Fitting a helical minibinder to hnRNP K

How does a small protein grip a surface that mixes charged side chains, exposed hydrophobic groups and glycine-rich loops? Charges need partners or water, hydrophobic groups favor burial, and glycines offer little but backbone. This site on heterogeneous nuclear ribonucleoprotein K (hnRNP K) from Panheteroptera poses that problem to a 94-residue minibinder. All structures and outcomes here are a model's predictions, plausible but untested by experiment.

Target sequence: MKRNSDMSGPRAQKRVRSGGGEEPALRILIPSKVAGSIIGKGGKNISKLRQDFNATVQVPDCSGPERVVSITADMETAINIVSQIIPCLEETFTKGEVDLRLLVHQSLAGCVIGKGGSKVKELREKTSAKIKIFGNCCPQSTDRVVSIAGTADVAVSGLKEIIELLKETPAKGYSEPYDPANFDEEYSEEYGGFGVPGPRGGPVWEGPRGGGGYPPPARDNYRTPRFNRGDSGRRSDRGGSRR

Starting binder: HNLAAELRKLLRQYLGRLQDYQDDFQEALDEVEEEFKNGEISEDQRKRKIAKLTKEYKYNLEIEGTIYMLEVEDAYEEHAERLARKAKGGGSNQ

A model of the two together, with the target as the first chain:
């Protein structure tokens, strides 16, 4: 069951956070230590980004090791804003290299991958970016991570190609954007998060001779709502306010 | 480092994702059956909902399989690059 502790109440409809068909948000997963550089002292840097680009840029606070940058603007503006953020990412990664982690709805993974992987292989060759789609969705969400790695210019080129590819295809089915408050250290490597790289309860493989390294615990921690619940599937009012 | 260990990890993660999809699919089917038994939907609506869920399930399985194969290909490629660096006299070849 994909519910996050749902009870026997009436089935709730999926909540739509905005009626904005204008500009869907570009969402980037970042390490929490990068957020401070993006925000700047007293919010000076993020205020400058908002003002200079006349755009909505949000980096909600979270106690975990990762956060989501949300940028609402036209495609060209959003790409330019990411270009301004990249130096902050380079500070926490190997010099000259960056790894952009774009959040996309799980229904769009096929567009990026293409039949037999043909599209992602084409994108890798065209941009020279190391592009990877992570298999698990982020915890309690319908978001997958697409990693776009390379030099700053290469990563921006990869981002541009992916945004162009996705701009004409709306996400389909149930939608639950990743909330980093649901960060799960044990599975962060599997979904493309920035958790601490440490031992995960034993070996990766567990065949009949498998040991104490049995993998993820109960699926509730990383279970993803992957199916449309139908027209009568109403969700509980967990968020309180509605739009 | 160890290609065999990496490949085993990838397979385990893939099988876990398949199990999750199967469980979610079954839950969705159970809910459709409950709606039908409660008179909330007609038999025709039930059949349409089941067909839609089945189509989504099969699509998701195909995507997961493709991701798994790409991960396996990347693991082999990364391993081959590592071997090539060692064979070239220990110098780094980027």
């Amino acid at each position: 069951m994909k519910r996050n502790s749902d009870m026997s109440g009436p089935r709730a409809q999926k909540r739509v956070r905005s009626g904005g068909g204008e500009e869907p948000a570009l969402r980037i997963l970042i390490p929490s230590k990068v957020a401070g550089s993006i925000i700047g002292k007293g919010g000076k840097n993020i205020s400058k980004l908002r003002q200079d680009f006349n755009a909505t840029v949000q980096v909600p606070d979270c106690s975990g090791p990762e956060r989501v940058v949300s940028i609402t603007a036209d495609m060209e503006t959003a790409i330019n804003i990411v270009s301004q953020i990249i130096p902050c990412l380079e500070e926490t990664f190997t010099k000259g290299e960056v790894d952009l982690r774009l959040l996309v709805h799980q229904s769009l993974a096929g567009c990026v991958i293409g039949k037999g992987g043909s599209k992602v292989k084409e994108l890798r060759e065209k941009t020279s970016a190391k592009i990877k789609i992570f298999g698990n969705c982020c915890p309690q969400s319908t978001d997958r991570v697409v990693s776009i790695a390379g030099t700053a210019d290469v990563a921006v080129s990869g981002l541009k190609e992916i945004i162009e590819l996705l701009k004409e295809t709306p996400a389909k089915g149930y939608s639950e954007p990743y909330d980093p408050a649901n960060f799960d250290e044990e599975y962060s490597e599997e979904y493309g998060g920035f958790g601490v790289p440490g031992p995960r309860g034993g070996p990766v493989w567990e065949g009949p001779r498998g040991g104490g390294g049995y993998p993820p615990p109960a699926r509730d921690n990383y279970r993803t709502p992957r199916f449309n619940r139908g027209d009568s599937g109403r969700r509980s009012d967990r968020g309180g306010s509605r739009r | 480092h160890n290609l065999a260990a990496e490949l085993r990890k990838l397979l385990r993660q893939y099988l876990g994702r398949l199990q999750d999809y199967q469980d979610d699919f079954q839950e969705a089917l159970d809910e459709v059956e409950e709606e039908f038994k409660n008179g909330e939907i007609s038999e025709d609506q039930r059949k349409r909902k089941i067909a839609k869920l089945t189509k989504e399930y099969k699509y998701n399985l195909e995507i997961e399989g493709t991701i798994y194969m790409l991960e396996v290909e990347d693991a082999y490629e990364e391993h081959a690059e590592r071997l090539a660096r060692k064979a070239k006299g220990g110098g780094s070849n980027q």

Each mutant adds binder substitutions to the working design, the best so far, and is compared with it. Only improvements carry forward.

Problem: What does p.Glu27Ile + p.Tyr59Gln + p.Ile67Met do?

Solution: Predicted affinity is lower. On the binder's second helix, Met67 keeps isoleucine's contacts with target Ile113 and Gly135 and adds Ile133 and Phe134. On the first, Ile27 reaches target Arg238. However, Gln59 loses tyrosine's light touch on target Ser107 and Gly110, and the binder shifts. Extra packing does not guarantee improvement.

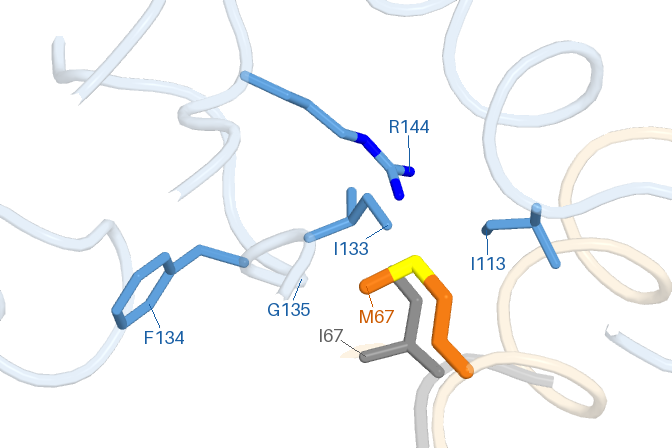
Binder p.Ile67Met near target Ile113, Ile133 and Phe134, with the old side chain gray, the new orange and target residues blue. Each close-up shows one of several predicted models, with close polar atoms joined by dashes; some don't hold up in repeat predictions, and the text doesn't count them.

Problem: How does p.Arg8Lys + p.Asp24Gln fare?

Solution: It is a poorer predicted binder. Position 8 makes no lasting contact either way, but neutral Gln24 loses aspartate's salt bridge to target Arg223 and its packing against Phe227. The binder moves, and its Tyr21, Phe25 and Glu31 lose contacts too, suggesting a loosened first helix.

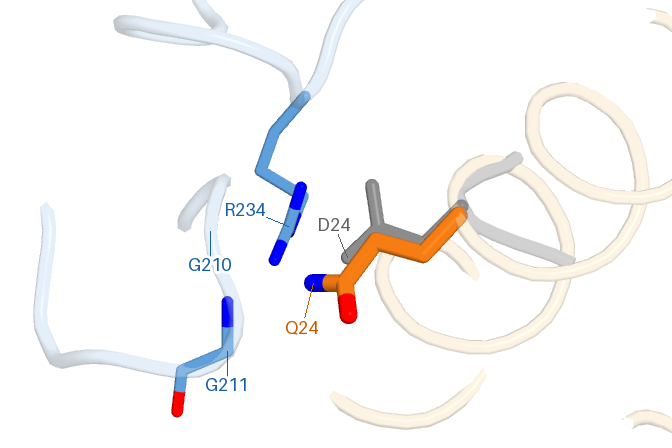
Binder p.Asp24Gln, with the old binder overlaid on the new pose, near target Gly210, Gly211 and Arg234.

Problem: What follows from p.Glu31Asp + p.Asn60Leu?

Solution: Computed binding goes up, and this becomes the working design. Asp31 preserves the salt bridge to target Arg229. On the second helix, Leu60 meets target Phe227, where asparagine has no stable partner. A hydrophobic side chain suits that aromatic ring, though either substitution could contribute. The binder also repositions, letting its Tyr59 hydrogen-bond to the backbone of target Gly110.

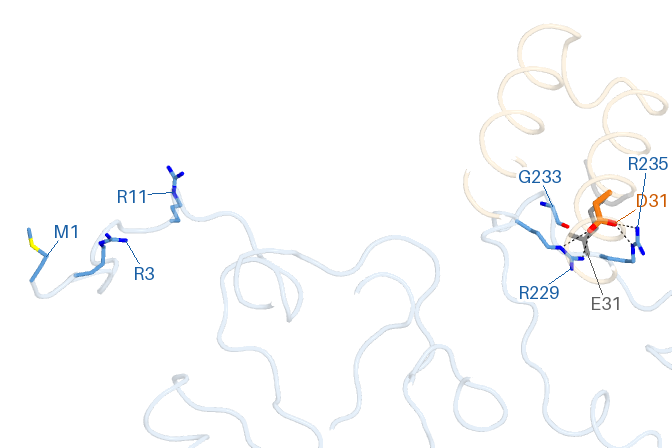
Binder p.Glu31Asp near target Arg229, Gly233 and Arg235.

Problem: What happens with p.Asp20Gln + p.Leu53Asn?

Solution: Predicted affinity is far lower, and the model cannot place the binder reliably. In the working design, Asp20 pairs with target Arg223 and Leu53 rests against target Phe227. Removing both a charge and a hydrophobic contact may undermine the hold on this loop.

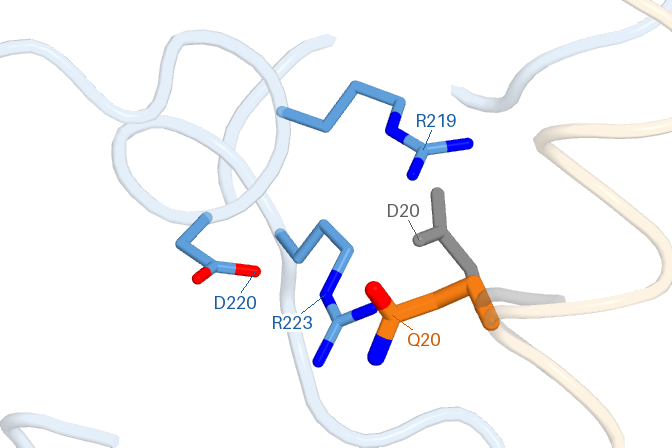
Binder p.Asp20Gln, overlaid on the earlier pose, near target Arg219, Asp220 and Arg223.

Problem: Does p.Glu64Gln + p.Asp74Asn change anything?

Solution: Computed binding is about the same, so the working design stays. Gln64 trades a salt bridge with target Arg144 for a hydrogen bond to the backbone of target Gly135, while Asn74 gives up the bridge to target Arg124. These second-helix charges appear dispensable here, perhaps because the new bond compensates.

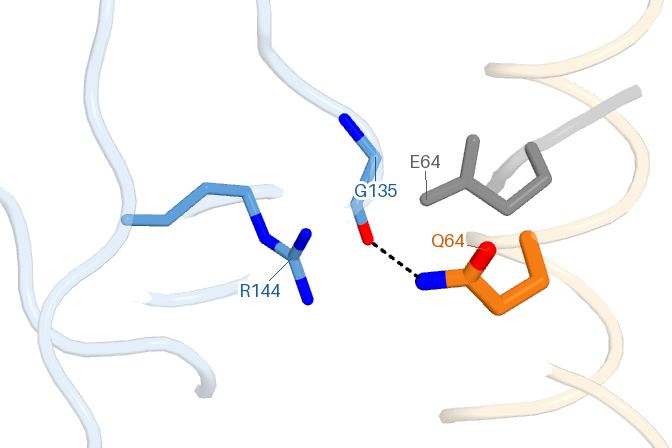
Binder p.Glu64Gln beside target Gly135 and Arg144.

Problem: What is the effect of p.Asp24Gln + p.Asp31Glu?

Solution: The pair is predicted to weaken binding. Gln24 keeps contact with target Phe227 and hydrogen-bonds to the backbone of Thr224 and Arg226, but forfeits the Arg223 salt bridge. Binder Glu31 still pairs with target Arg229. The lost charge may matter, though the longer side chain at 31 could share the cost.

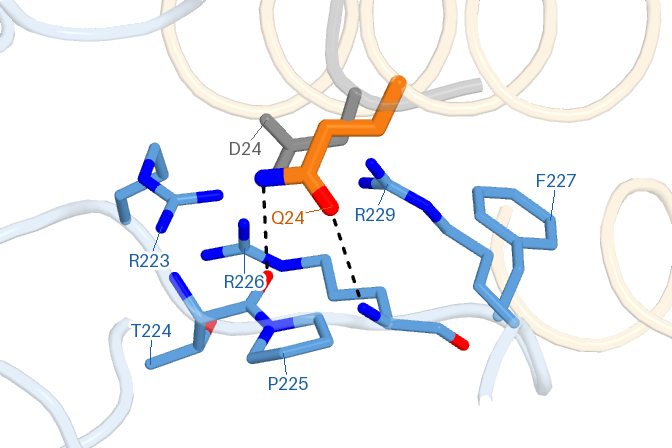
Binder p.Asp24Gln beside target Arg223, Thr224, Arg226 and Phe227.

Problem: How does p.Glu35Ser + p.Lys49Tyr + p.Leu60Ile compare?

Solution: It is a much poorer predicted binder, with no dependable bound arrangement. The original Glu35 and Lys49 only graze target Ser232, whereas Leu60 sits against target Phe227. Isoleucine branches closer to the backbone and may fit badly there, but its effect is not isolated.

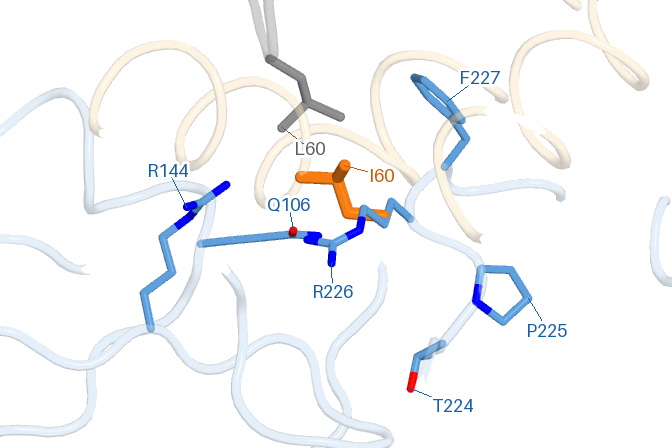
Binder p.Leu60Ile, overlaid on the earlier pose, near target Gln106, Pro225 and Phe227.

Problem: What comes of p.Asp30Glu + p.Lys52Asn?

Solution: Predicted affinity is higher, and both substitutions carry forward. Neither new side chain steadily touches the target, and the old Lys52 only brushes target Asn228. Elsewhere, binder Ala28 gains contact with target Phe227 and binder Leu70 with target Gly117, while binder Ile63 leaves target Gly110. The direct contacts do not explain the gain.

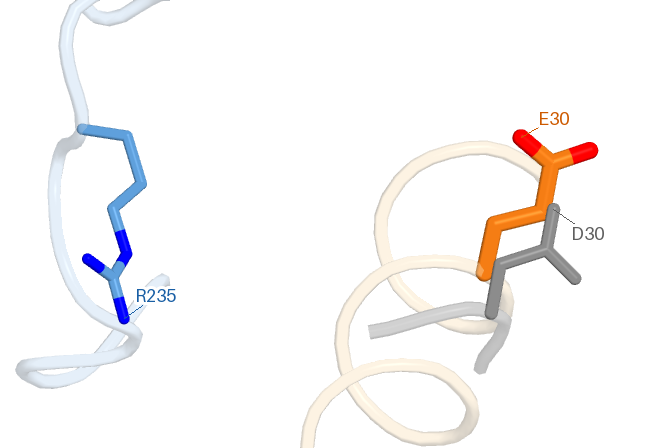
Binder p.Asp30Glu near target Arg235.

Problem: Where does p.Lys9His + p.Glu40Gln + p.Leu70Ile lead?

Solution: Computed binding goes down. His9 replaces a faint contact with target Glu189 by a hydrogen bond to Glu190, and Gln40, in the binder's loop, loses a marginal contact. Ile70 retains target Gly117 but lacks leucine's reach to Val120 and Lys121. That thinner packing may contribute, as may the lost salt bridge between binder Arg17 and target Glu190.

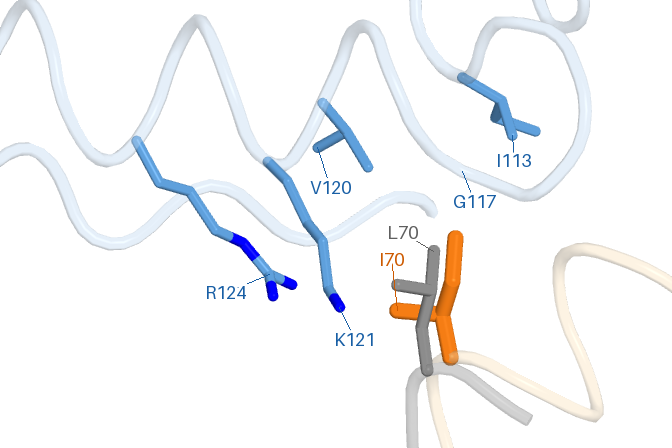
Binder p.Leu70Ile near target Gly117, Val120 and Lys121.

Problem: What about p.Gln13Leu + p.Asp24Ala + p.Arg48Gln?

Solution: This mutant is a poorer predicted binder. Leu13 lies against target Glu190 as glutamine does, and position 48 stays unengaged. Ala24 keeps target Phe227 but cannot pair with Arg223, and binder Arg17 again loses its bridge to target Glu190. Either missing charge pair could matter.

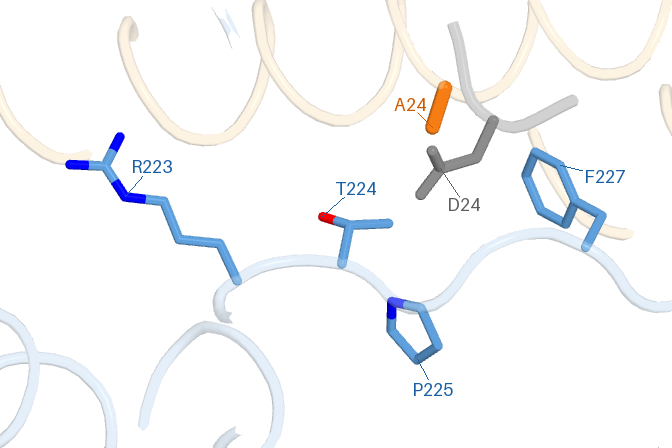
Binder p.Asp24Ala near target Arg223, Thr224 and Phe227.

Problem: How does p.Asp24Gly + p.Lys55Ala turn out?

Solution: Computed binding drops sharply, leaving the binder's placement uncertain. Lys55 has no regular target partner to lose. Glycine removes the side chain that meets target Arg223 and Phe227, and its flexibility may destabilize the first helix.

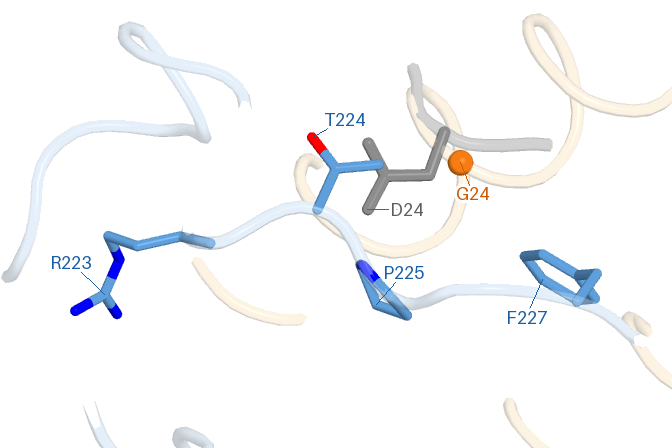
Binder p.Asp24Gly near target Arg223, Pro225 and Phe227.

Problem: What results from p.Asp24Ala + p.Ser42Thr + p.Ile63Leu?

Solution: It is a better predicted binder and becomes the working design. Where Ile63 only skims the surface, Leu63 settles against target Ala109, Ile113 and Arg144. Ala24 gives up the bridge to target Arg223 but nestles against Thr224 and Phe227, while loop position 42 remains unengaged. The binder shifts, bringing its Tyr21 and Leu60 onto target Pro225 and its Glu56 to the backbone of target Asn228. Since Ala24 also appears in a poorer mutant, its value probably depends on its companions, plausibly Leu63.

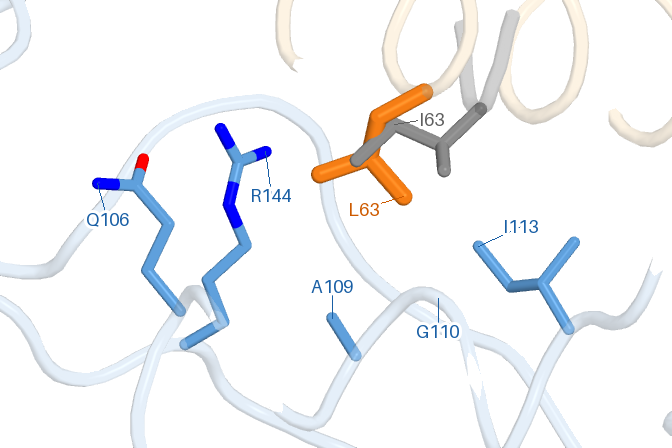
Binder p.Ile63Leu among target Ala109, Ile113 and Arg144.

Problem: What does p.Asp20Asn + p.Glu40Asp + p.Leu60Asn bring?

Solution: It is predicted to weaken binding greatly. Asn20 loses the salt bridge to target Arg223. Asn60 makes only glancing contacts where leucine fits against target Gln106, Pro225 and Phe227. Position 40 has no steady partner either way, and binder Arg17 separates from target Glu190. Lost charge pairing and lost packing probably both contribute.

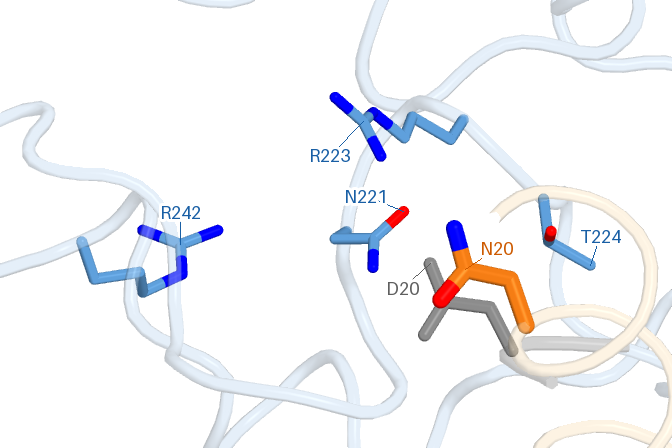
Binder p.Asp20Asn near target Asn221, Arg223 and Thr224.

Problem: How does the design respond to p.Glu64Met + p.Glu73Arg?

Solution: Predicted affinity falls steeply, and no trustworthy pose emerges. Methionine cannot reproduce Glu64's salt bridge to target Arg144 and is a poor substitute for its hydrogen bond to the Asn136 backbone. Arg73 puts a positive charge where glutamate pairs with target Lys121. Given the earlier tolerance of Gln64, lost polarity or new repulsion is a likelier cause than neutralizing position 64.

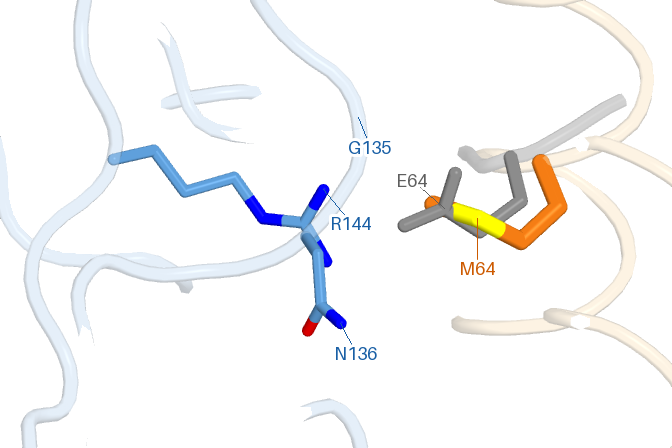
Binder p.Glu64Met, overlaid on the earlier pose, near target Gly135, Asn136 and Arg144.

Problem: What is the outcome of p.Glu56Asn + p.Tyr57Leu?

Solution: The mutant is a far poorer predicted binder, without a well-defined position on the target. Both original second-helix residues press against target Phe227, and Glu56 also bonds to the backbone of target Asn228. The shorter replacements may leave that ring poorly covered.

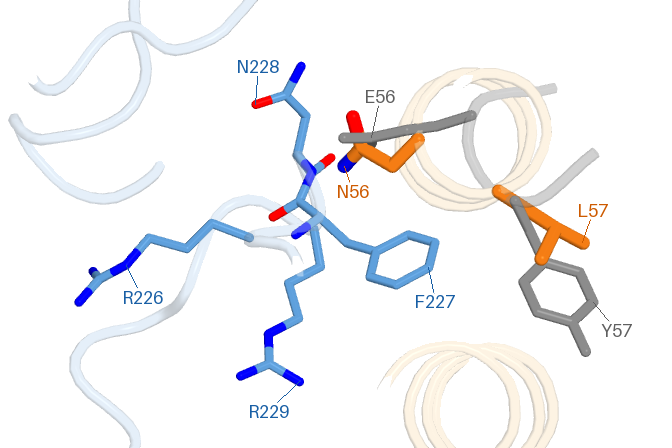
Binder p.Glu56Asn + p.Tyr57Leu, overlaid on the earlier pose, near target Phe227 and Asn228.

The best design overall carries p.Asp24Ala + p.Asp30Glu + p.Glu31Asp + p.Ser42Thr + p.Lys52Asn + p.Asn60Leu + p.Ile63Leu. Its predicted affinity is far higher than the starting binder's, and its interface is modelled with confidence.

Final binder: HNLAAELRKLLRQYLGRLQDYQDAFQEALEDVEEEFKNGEITEDQRKRKIANLTKEYKYLLELEGTIYMLEVEDAYEEHAERLARKAKGGGSNQ

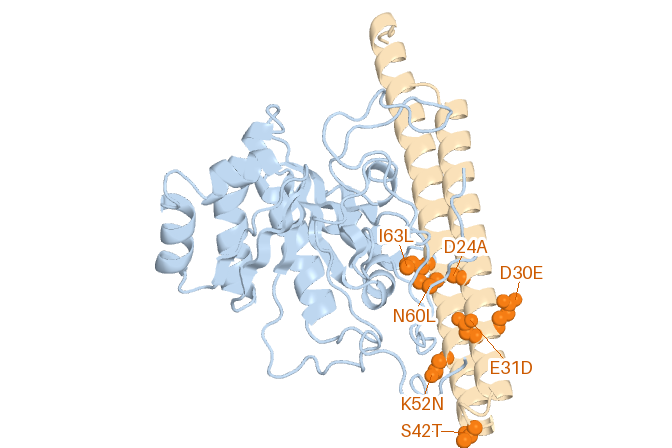
The final complex, with the target pale blue, the binder pale orange and side chains that differ from the start as orange spheres.

The predictions favor a binder that surrounds target Phe227 with aromatic and aliphatic surfaces, supplied here by Ala24, Phe25, Leu53, Glu56, Tyr57 and Leu60. A second patch places binder Leu63, Thr66 and Ile67 against target Ile113, with binder Leu70 against target Val120. Designs with leucine at 60, 63 and 70 fare better than their isoleucine counterparts, although other substitutions always accompany the swap.

Around that packing, the modelled interface favors complementary charges: binder Asp20 for target Arg223, binder Glu27 and Asp31 for target Arg238, binder Glu73 for target Lys121, and binder Arg17 for target Glu190. Binder Tyr59 and a polar residue at 64 supply hydrogen bonds to the target backbone, while the acids at 24, 64 and 74 appear negotiable. With the caution that no substitution is tested alone, the predictions argue against glycine or glutamine at 24, neutralizing 20, small polar residues at 53 or 60, shortening 56 and 57 together, and combining a hydrophobic 64 with a positive 73.